# Designing a minibinder against precorrin-2 dehydrogenase

The target is precorrin-2 dehydrogenase from Alphaproteobacteria.

Target sequence: MLPIVFDVRSGVVLLVGEGELVLHRLELLDAAGASVRVYSSAPCKELTALAGQRLVGDRPDDDDLKAAQLVFGAGLPHAEGEDLASRARLSGAMVNIEDVKPLCDFHVPSMVRRGDLTMTISTGGKSPGLARRLRRHLELLFGPEWAGHLDQIGEMRHAWRAEGLPLDEVSRKTDSFIDQQGWLS

Starting binder sequence: MREKIEEILLAAIYLDFVDSYELEEYGRENGYSEEQIKAAVFLFKLVNYQNYDPDDFGKLYSLLKREGLV

Co-folded model of the target and the binder:
């Protein structure tokens, strides 16, 4: 599988489903900054509150699917997931039906976020347990201070470039600063 | 009921099931009720896809109640 970082901020993402599973999927998508339209026929109070005006109907029609880059399904009966995936694929969207591997054109890996720093773990679906343990291990190795580390080195790089320093010198100064701080020791 | 659902979830974690279909197969082979299996499938999805902690069963069980599965 090819790992990619997909920028969902300017595109349309559809989320279709029911119950707690669709709610928790929405929380994940919101954390990624996605522009999400939510479809649920019996939304719980918490989903209604979180989605607000983004809760647009019971199910997407073909025009909704044609406008989407990504389609997520969560908490759907299997036959409904099959229908959604078929229609999404025909409309040119990529689809992920939670827990149904043949109905997934892409996967959401295990991840650690520290501000703009993102680390992901994928085992190709071979061991969810190993992926979970590696994620926890990375969380311990790379604490919350890494958001600040990234911001700091980014600001320093910006300043060095604004001073006109050539890229190879910026690279050396970056390496030296990281070593001096001991971030990776 | 609670204890049986926890047994299925712990087995899924210990045996490293890759999806809920393996969990369902295990549950039926080992004589768990369809109600117990359905609840465990829900919890497995939270753990496997939403990063819920399998060790915090009290929180997981409260989510079963909210979902109406217990």
């Amino acid at each position: 599988m090819l790992p990619i970082v997909f920028d969902v901020r300017s595109g349309v993402v559809l989320l279709v489903g029911e119950g707690e599973l669709v709610l928790h999927r929405l929380e994940l998508l919101d954390a990624a900054g996605a522009s999400v339209r939510v479809y649920s026929s019996a939304p719980c109070k918490e989903l209604t509150a979180l989605a607000g005006q983004r809760l647009v109907g019971d199910r997407p029609d073909d025009d909704d699917l044609k406008a989407a880059q990504l389609v997520f399904g969560a908490g759907l009966p299997h036959a409904e997931g099959e229908d959604l995936a078929s229609r999404a694929r025909l409309s040119g969207a990529m689809v992920n039906i939670e827990d149904v591997k043949p109905l997934c054109d892409f996967h959401v890996p295990s991840m650690v976020r520290r501000g703009d720093l993102t680390m992901t773990i994928s085992t190709g679906g071979k061991s969810p347990g190993l992926a979970r343990r590696l994620r926890r291990h990375l969380e311990l190795l790379f604490g919350p201070e890494w958001a600040g580390h990234l911001d700091q080195i980014g600001e320093m790089r910006h300043a060095w470039r604004a001073e006109g320093l050539p890229l190879d010198e910026v690279s050396r100064k970056t390496d030296s600063f990281i070593d001096q701080q001991g971030w990776l020791s | 009921m609670r204890e049986k659902i926890e047994e299925i979830l712990l087995a899924a974690i210990y045996l490293d099931f890759v999806d809920s279909y393996e969990l369902e197969e295990y549950g039926r082979e080992n004589g768990y009720s369809e109600e117990q299996i359905k609840a465990a499938v829900f919890l497995f999805k939270l753990v496997n896809y939403q990063n819920y902690d399998p060790d915090d069963f009290g929180k997981l069980y409260s989510l079963l109640k909210r979902e109406g599965l217990v």

All structures, and the effect of every substitution, come from computational prediction rather than measurement.

## Trial 1

Q: Is the V18T variant predicted to bind more tightly or more loosely than the starting design?

A: Neither; it is predicted to bind about as well. The binder's loop residue Val18 only grazes target Gly125, Lys126 and Pro128. Threonine hydrogen-bonds to target Lys101, which also gains a salt bridge with binder Asp19, but without evident benefit. Val18 stays.

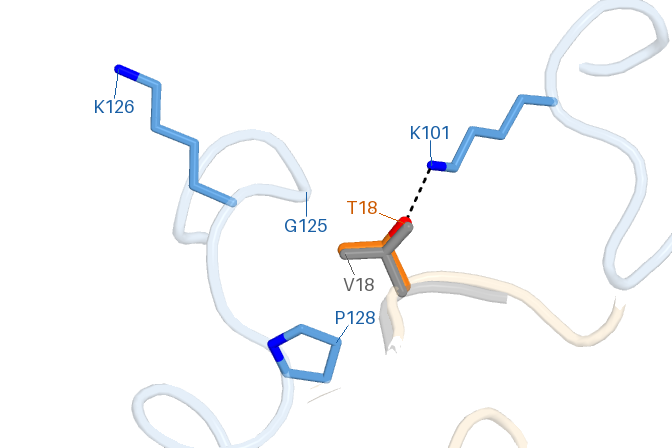
V18T, with the old side chain in gray, the new one in orange, and target Lys101, Gly125, Lys126 and Pro128 in blue. Dashes in these pictures mark polar contacts in a single prediction; the text goes by what most predictions agree on, which may be fewer bonds.

## Trial 2

Q: Gain, loss or no change in predicted binding from N48M?

A: No change. At this position in the binder's third helix, asparagine and methionine both rest against target Pro128, and the longer, more hydrophobic side chain finds no additional partner. Asn48 stays.

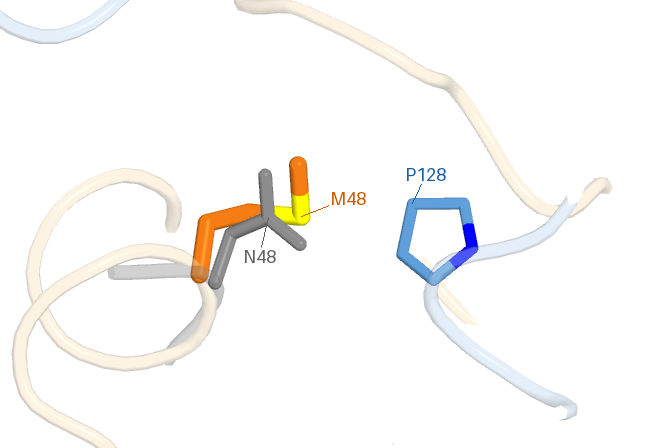
N48M with target Pro128.

## Trial 3

Q: What happens to predicted affinity when D53Q is introduced into the binder?

A: It holds steady. The binder's loop gives up a salt bridge to target Arg136, while binder Tyr49 and Gln50 gain hydrogen bonds to target Arg25, which may compensate. Asp53 is retained.

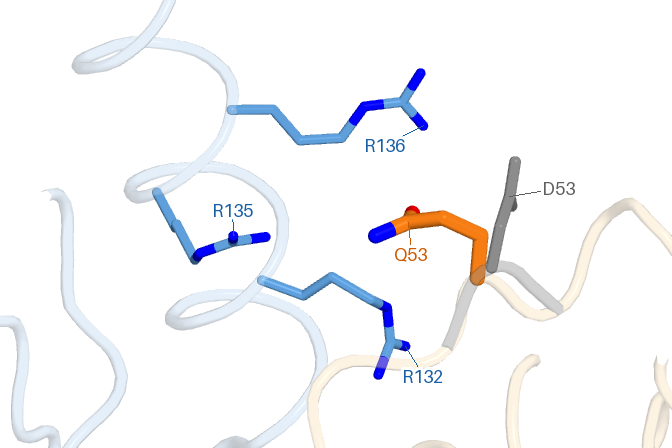
D53Q with target Arg132, Arg135 and Arg136.

## Trial 4

Q: Compared with the best design so far, is the R66A variant expected to bind more tightly or more loosely?

A: Neither; expected binding is similar. Arg66, in the binder's fourth helix, forms salt bridges with target Glu20 and Glu46. Alanine keeps only the packing against Glu20, suggesting that these charge pairs contribute little overall. Arg66 stays.

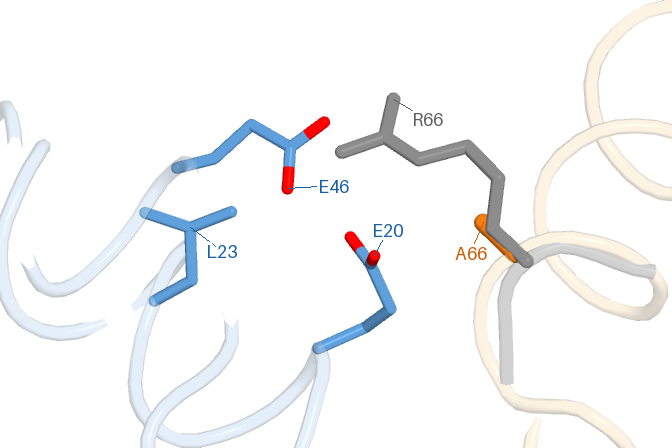
R66A with target Glu20, Leu23 and Glu46.

## Trial 5

Q: Does R66K bring a gain, a loss or no change in modelled binding?

A: No change. Lysine keeps the salt bridge to target Glu46 but only packs against Glu20. Elsewhere, binder Tyr21 loses its hydrogen bond to target His78, while binder Tyr49 and Pro54 gain contacts with target Arg25 and Arg132, respectively. Position 66 appears tolerant, and arginine remains.

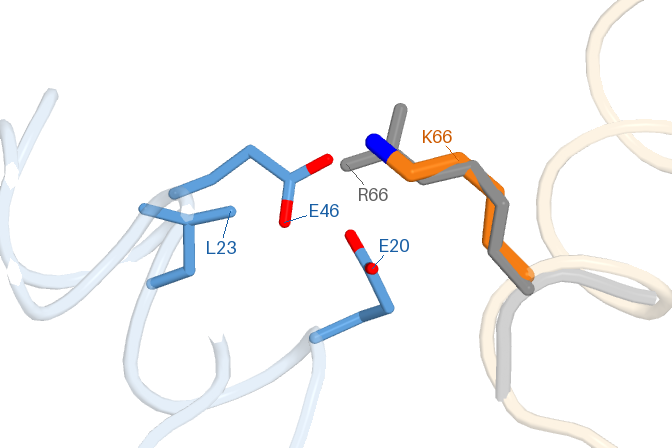
R66K with target Glu20, Leu23 and Glu46.

## Trial 6

Q: What happens to computed affinity with V18Q?

A: It holds steady. Glutamine reaches from the binder's loop to lie against target Lys126 and hydrogen-bond to its backbone. As with threonine, the new bond may merely replace one with water. Val18 is retained.

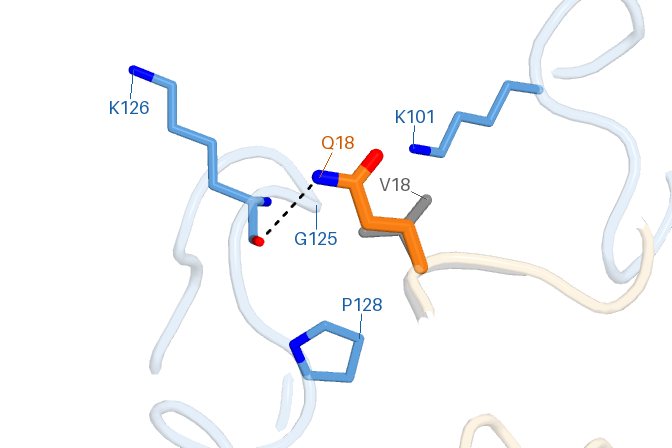
V18Q with target Lys101, Gly125, Lys126 and Pro128.

## Trial 7

Q: Does K45V make predicted binding tighter or looser?

A: Neither; it is about the same. Lys45, in the binder's third helix, leans on target Leu21 and Asp99. Valine preserves that packing and also meets target Glu98, so a positive charge seems dispensable here. Lys45 stays.

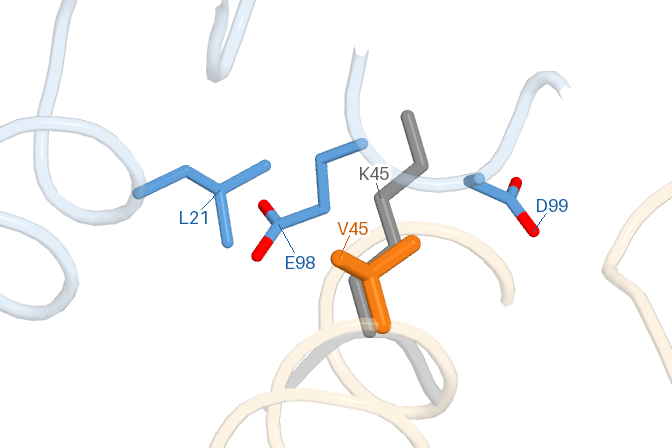
K45V with target Leu21, Glu98 and Asp99.

## Trial 8

Q: Gain, loss or no change in expected affinity from Q50E?

A: No change. Gln50, in the binder's third helix, touches target His24 and hydrogen-bonds to target Glu98. Glutamate keeps the His24 contact and adds packing and a salt bridge with target Arg25, but loses the hydrogen bond and puts a negative charge beside Glu98. These effects plausibly cancel, and the substitution is not kept.

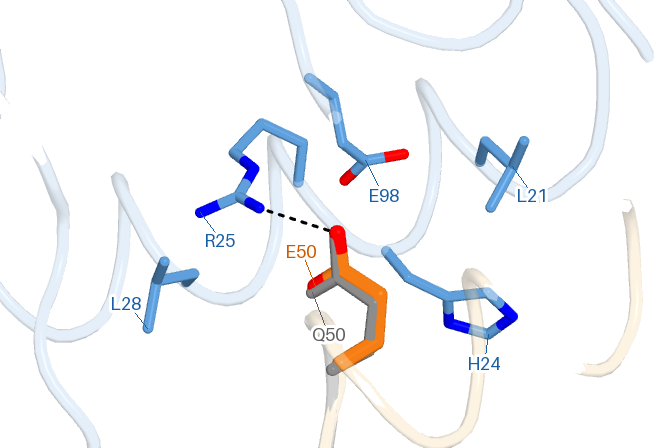
Q50E with target His24, Arg25 and Glu98.

## Trial 9

Q: What happens to predicted affinity when the binder carries E67N?

A: It falls sharply. Glu67, in the binder's fourth helix, packs against target Glu20 and hydrogen-bonds to its backbone despite their like charges. Asparagine may be too short to do the same, but this variant cannot be placed reliably on the target, so the cause is uncertain. Glu67 stays.

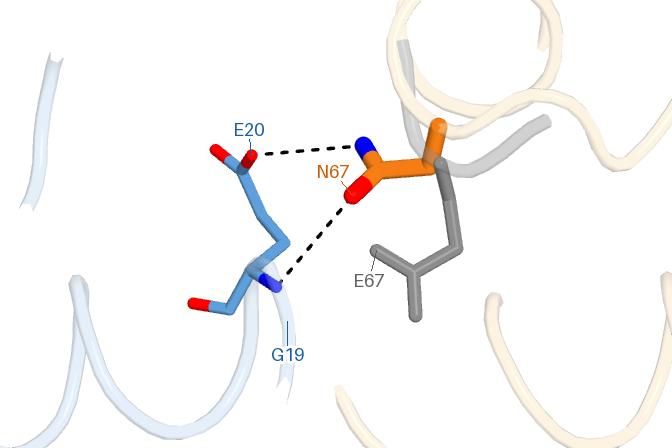
E67N with target Gly19 and Glu20.

## Trial 10

Q: Is the S20H variant predicted to bind more tightly or more loosely than the best design so far?

A: More loosely, by prediction. Ser20, in the binder's second helix, hydrogen-bonds to target Asp99 through both backbone and side chain. Histidine still bonds to Asp99, but the backbone bond disappears, as does the bond from binder Tyr21 to target His78. The bulkier ring probably prevents a close approach. Ser20 is retained.

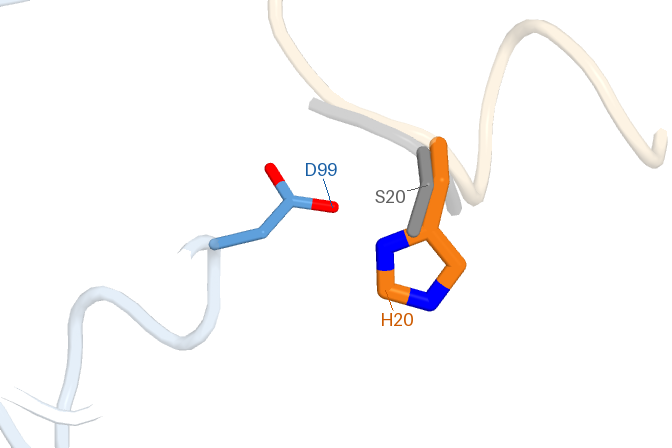
S20H with target Asp99.

## Trial 11

Q: Gain, loss or no change in computed binding from F42Y?

A: Loss. Phe42, in the binder's third helix, sits against target Glu20 and Leu21. Tyrosine keeps the Leu21 contact but trades packing on Glu20 for a hydrogen bond to its backbone. Accommodating the extra hydroxyl may cost more than that bond returns. Tyrosine is not carried forward.

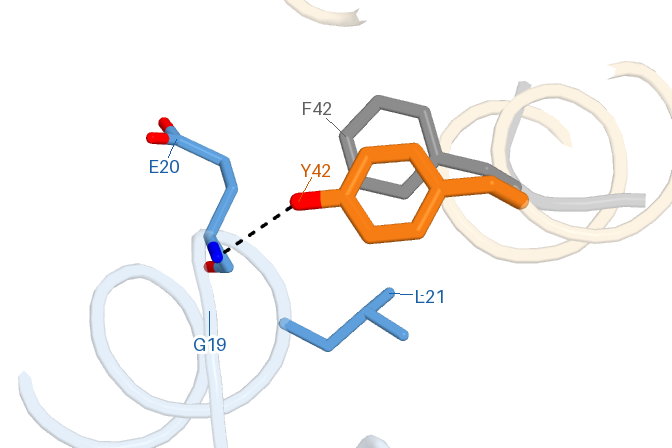
F42Y with target Gly19, Glu20 and Leu21.

## Trial 12

Q: How does modelled affinity respond to Y49Q?

A: It falls. Tyr49, in the binder's third helix, covers target Glu98 and Asp99 and hydrogen-bonds to Asp99. Glutamine instead engages target Leu21 and Glu98. Binder Asn48 leaves target Pro128, and binder Gln50 switches from target His24 and Glu98 to Ser110 and Arg135. The aromatic ring may therefore help hold this stretch of helix in position. Tyr49 stays.

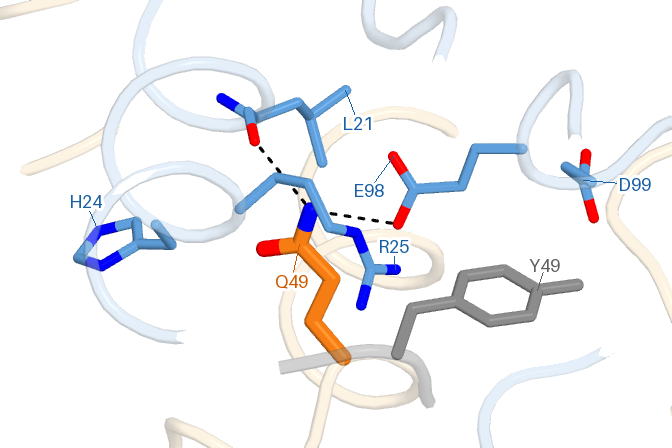
Y49Q with target Leu21, His24, Glu98 and Asp99.

## Trial 13

Q: Is the D16Y variant expected to bind more tightly or more loosely?

A: It is expected to bind far more loosely. The binder's loop residue Asp16 fits against target Ser127, hydrogen-bonding to it and to the backbone of Gly129. A large aromatic group probably cannot replace a compact carboxylate here, though the variant yields no trustworthy complex to confirm this. Asp16 remains.

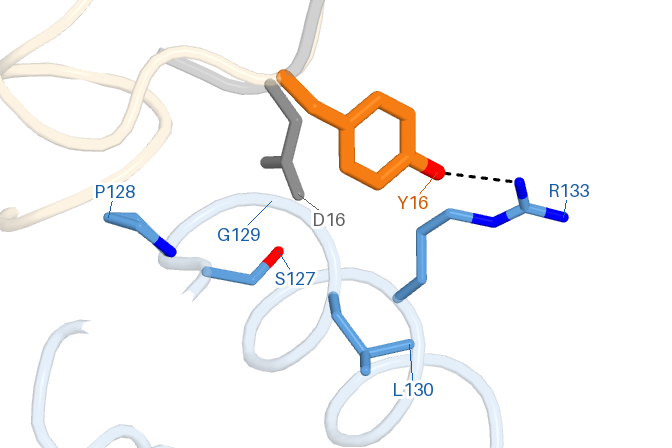
D16Y with target Ser127, Pro128 and Gly129.

## Trial 14

Q: Is Y21W predicted to bring a gain, a loss or no change?

A: A loss. Tyr21, in the binder's second helix, hydrogen-bonds to target His78. Tryptophan lacks the hydroxyl and makes no lasting target contact. Binder Asp19 gains a salt bridge with target Lys101, but also approaches the like charge of target Asp99. Tyr21 stays.

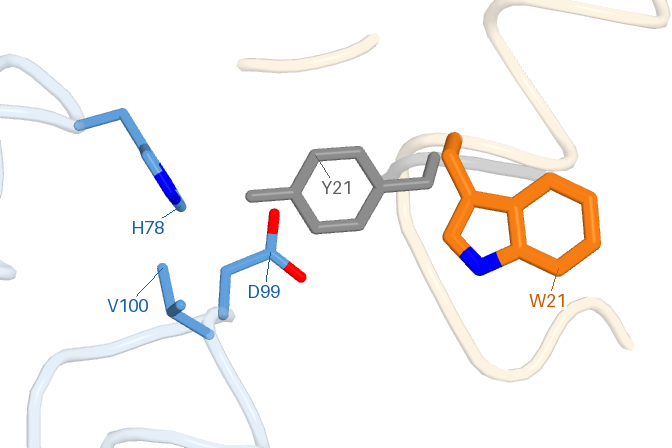
Y21W with target His78, Asp99 and Val100.

## Trial 15

Q: What happens to expected affinity when P54Q is introduced?

A: It holds steady. The binder's loop residue Pro54 hardly reaches target Arg132 and Arg136, whereas glutamine hydrogen-bonds to Arg136. Binder Tyr49 and Gln50 gain bonds to target Arg25, but the salt bridge from binder Arg66 to target Glu46 gives way to packing. The exchange brings no clear advantage, and Pro54 is retained.

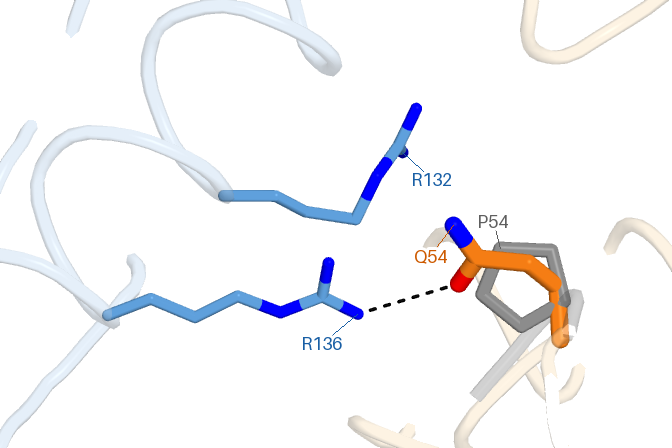
P54Q with target Arg132 and Arg136.

## Trial 16

Q: Is the Q50H variant predicted to bind more tightly or more loosely than the best design so far?

A: It is predicted to bind far more tightly. Histidine preserves glutamine's contact with target His24 and hydrogen bond to Glu98, and adds packing against Arg25 and Glu98. Its flat ring likely fills this site better, without the repulsion that glutamate brings. Q50H is carried forward in the new best design so far.

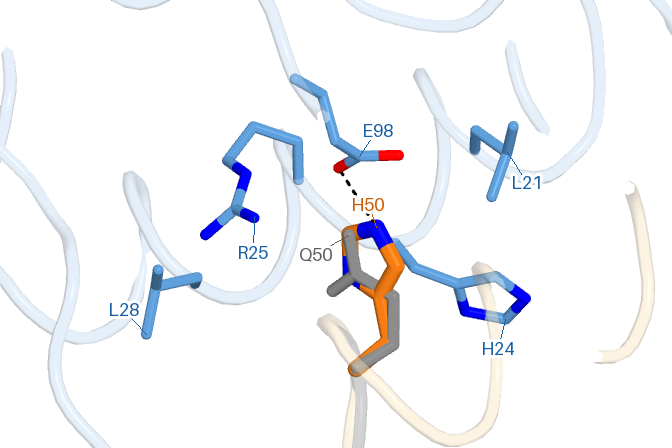
Q50H with target His24, Arg25 and Glu98.

## Trial 17

Q: Gain, loss or no change in predicted binding from adding F42L to the Q50H design?

A: Gain. Leucine keeps the contact with target Leu21 and releases target Glu20, which binder Leu63 now touches. Binder Lys45 also gains a salt bridge with target Asp99. Together with the tyrosine result, this suggests that a smaller nonpolar side chain lets the surrounding residues settle against the target. F42L is kept.

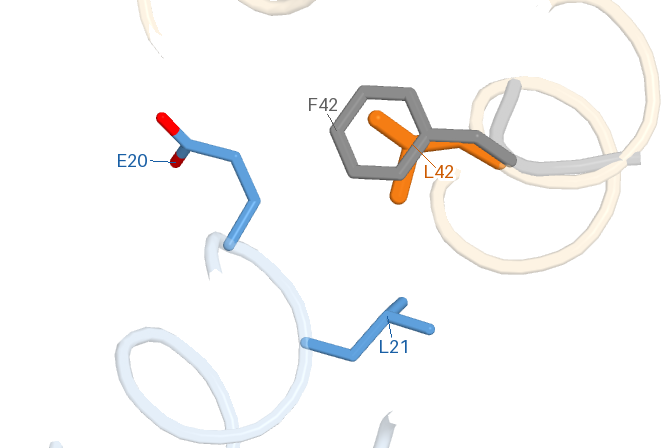
F42L with target Glu20 and Leu21.

## The final design

The best design overall is F42L/Q50H, which is predicted to bind far better than the starting design.

Final binder sequence: MREKIEEILLAAIYLDFVDSYELEEYGRENGYSEEQIKAAVLLFKLVNYHNYDPDDFGKLYSLLKREGLV

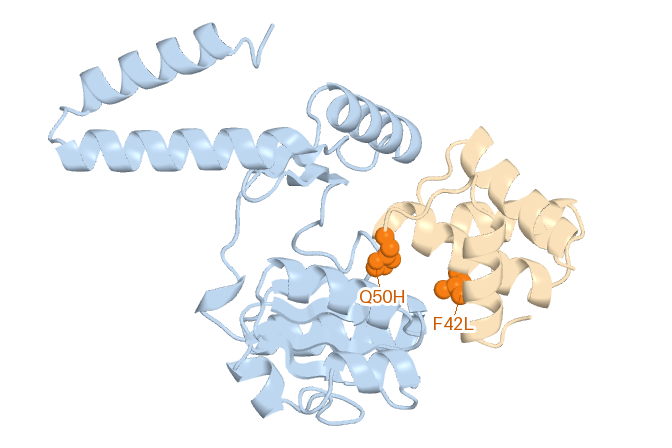
The final complex, with the target in pale blue, the binder in pale orange and the F42L/Q50H side chains as orange spheres.

## What this target wants from a binder

The predictions favor a third helix that fits closely against target Leu21, His24, Arg25, Glu98 and Asp99. On the binder, that means histidine at 50 to combine packing with a hydrogen bond, tyrosine at 49 across the acidic pair, and a modest nonpolar side chain such as leucine at 42. Around this helix, they favor keeping binder Asp16 for target Ser127 and Gly129, small binder Ser20 for target Asp99, binder Tyr21 for target His78, and binder Glu67 for the backbone of target Glu20.

The predictions disfavor the bulkier rings tried at binder positions 16, 20, 21 and 42, as well as glutamine at 49 and asparagine at 67, with the largest penalties at 16 and 67. Binder positions 18, 45, 48, 53, 54 and 66 tolerate the substitutions tried but gain nothing clear from them. An extra hydrogen bond or salt bridge alone does not reliably help; the predictions favor side chains that improve the fit while preserving the existing hydrogen bonds.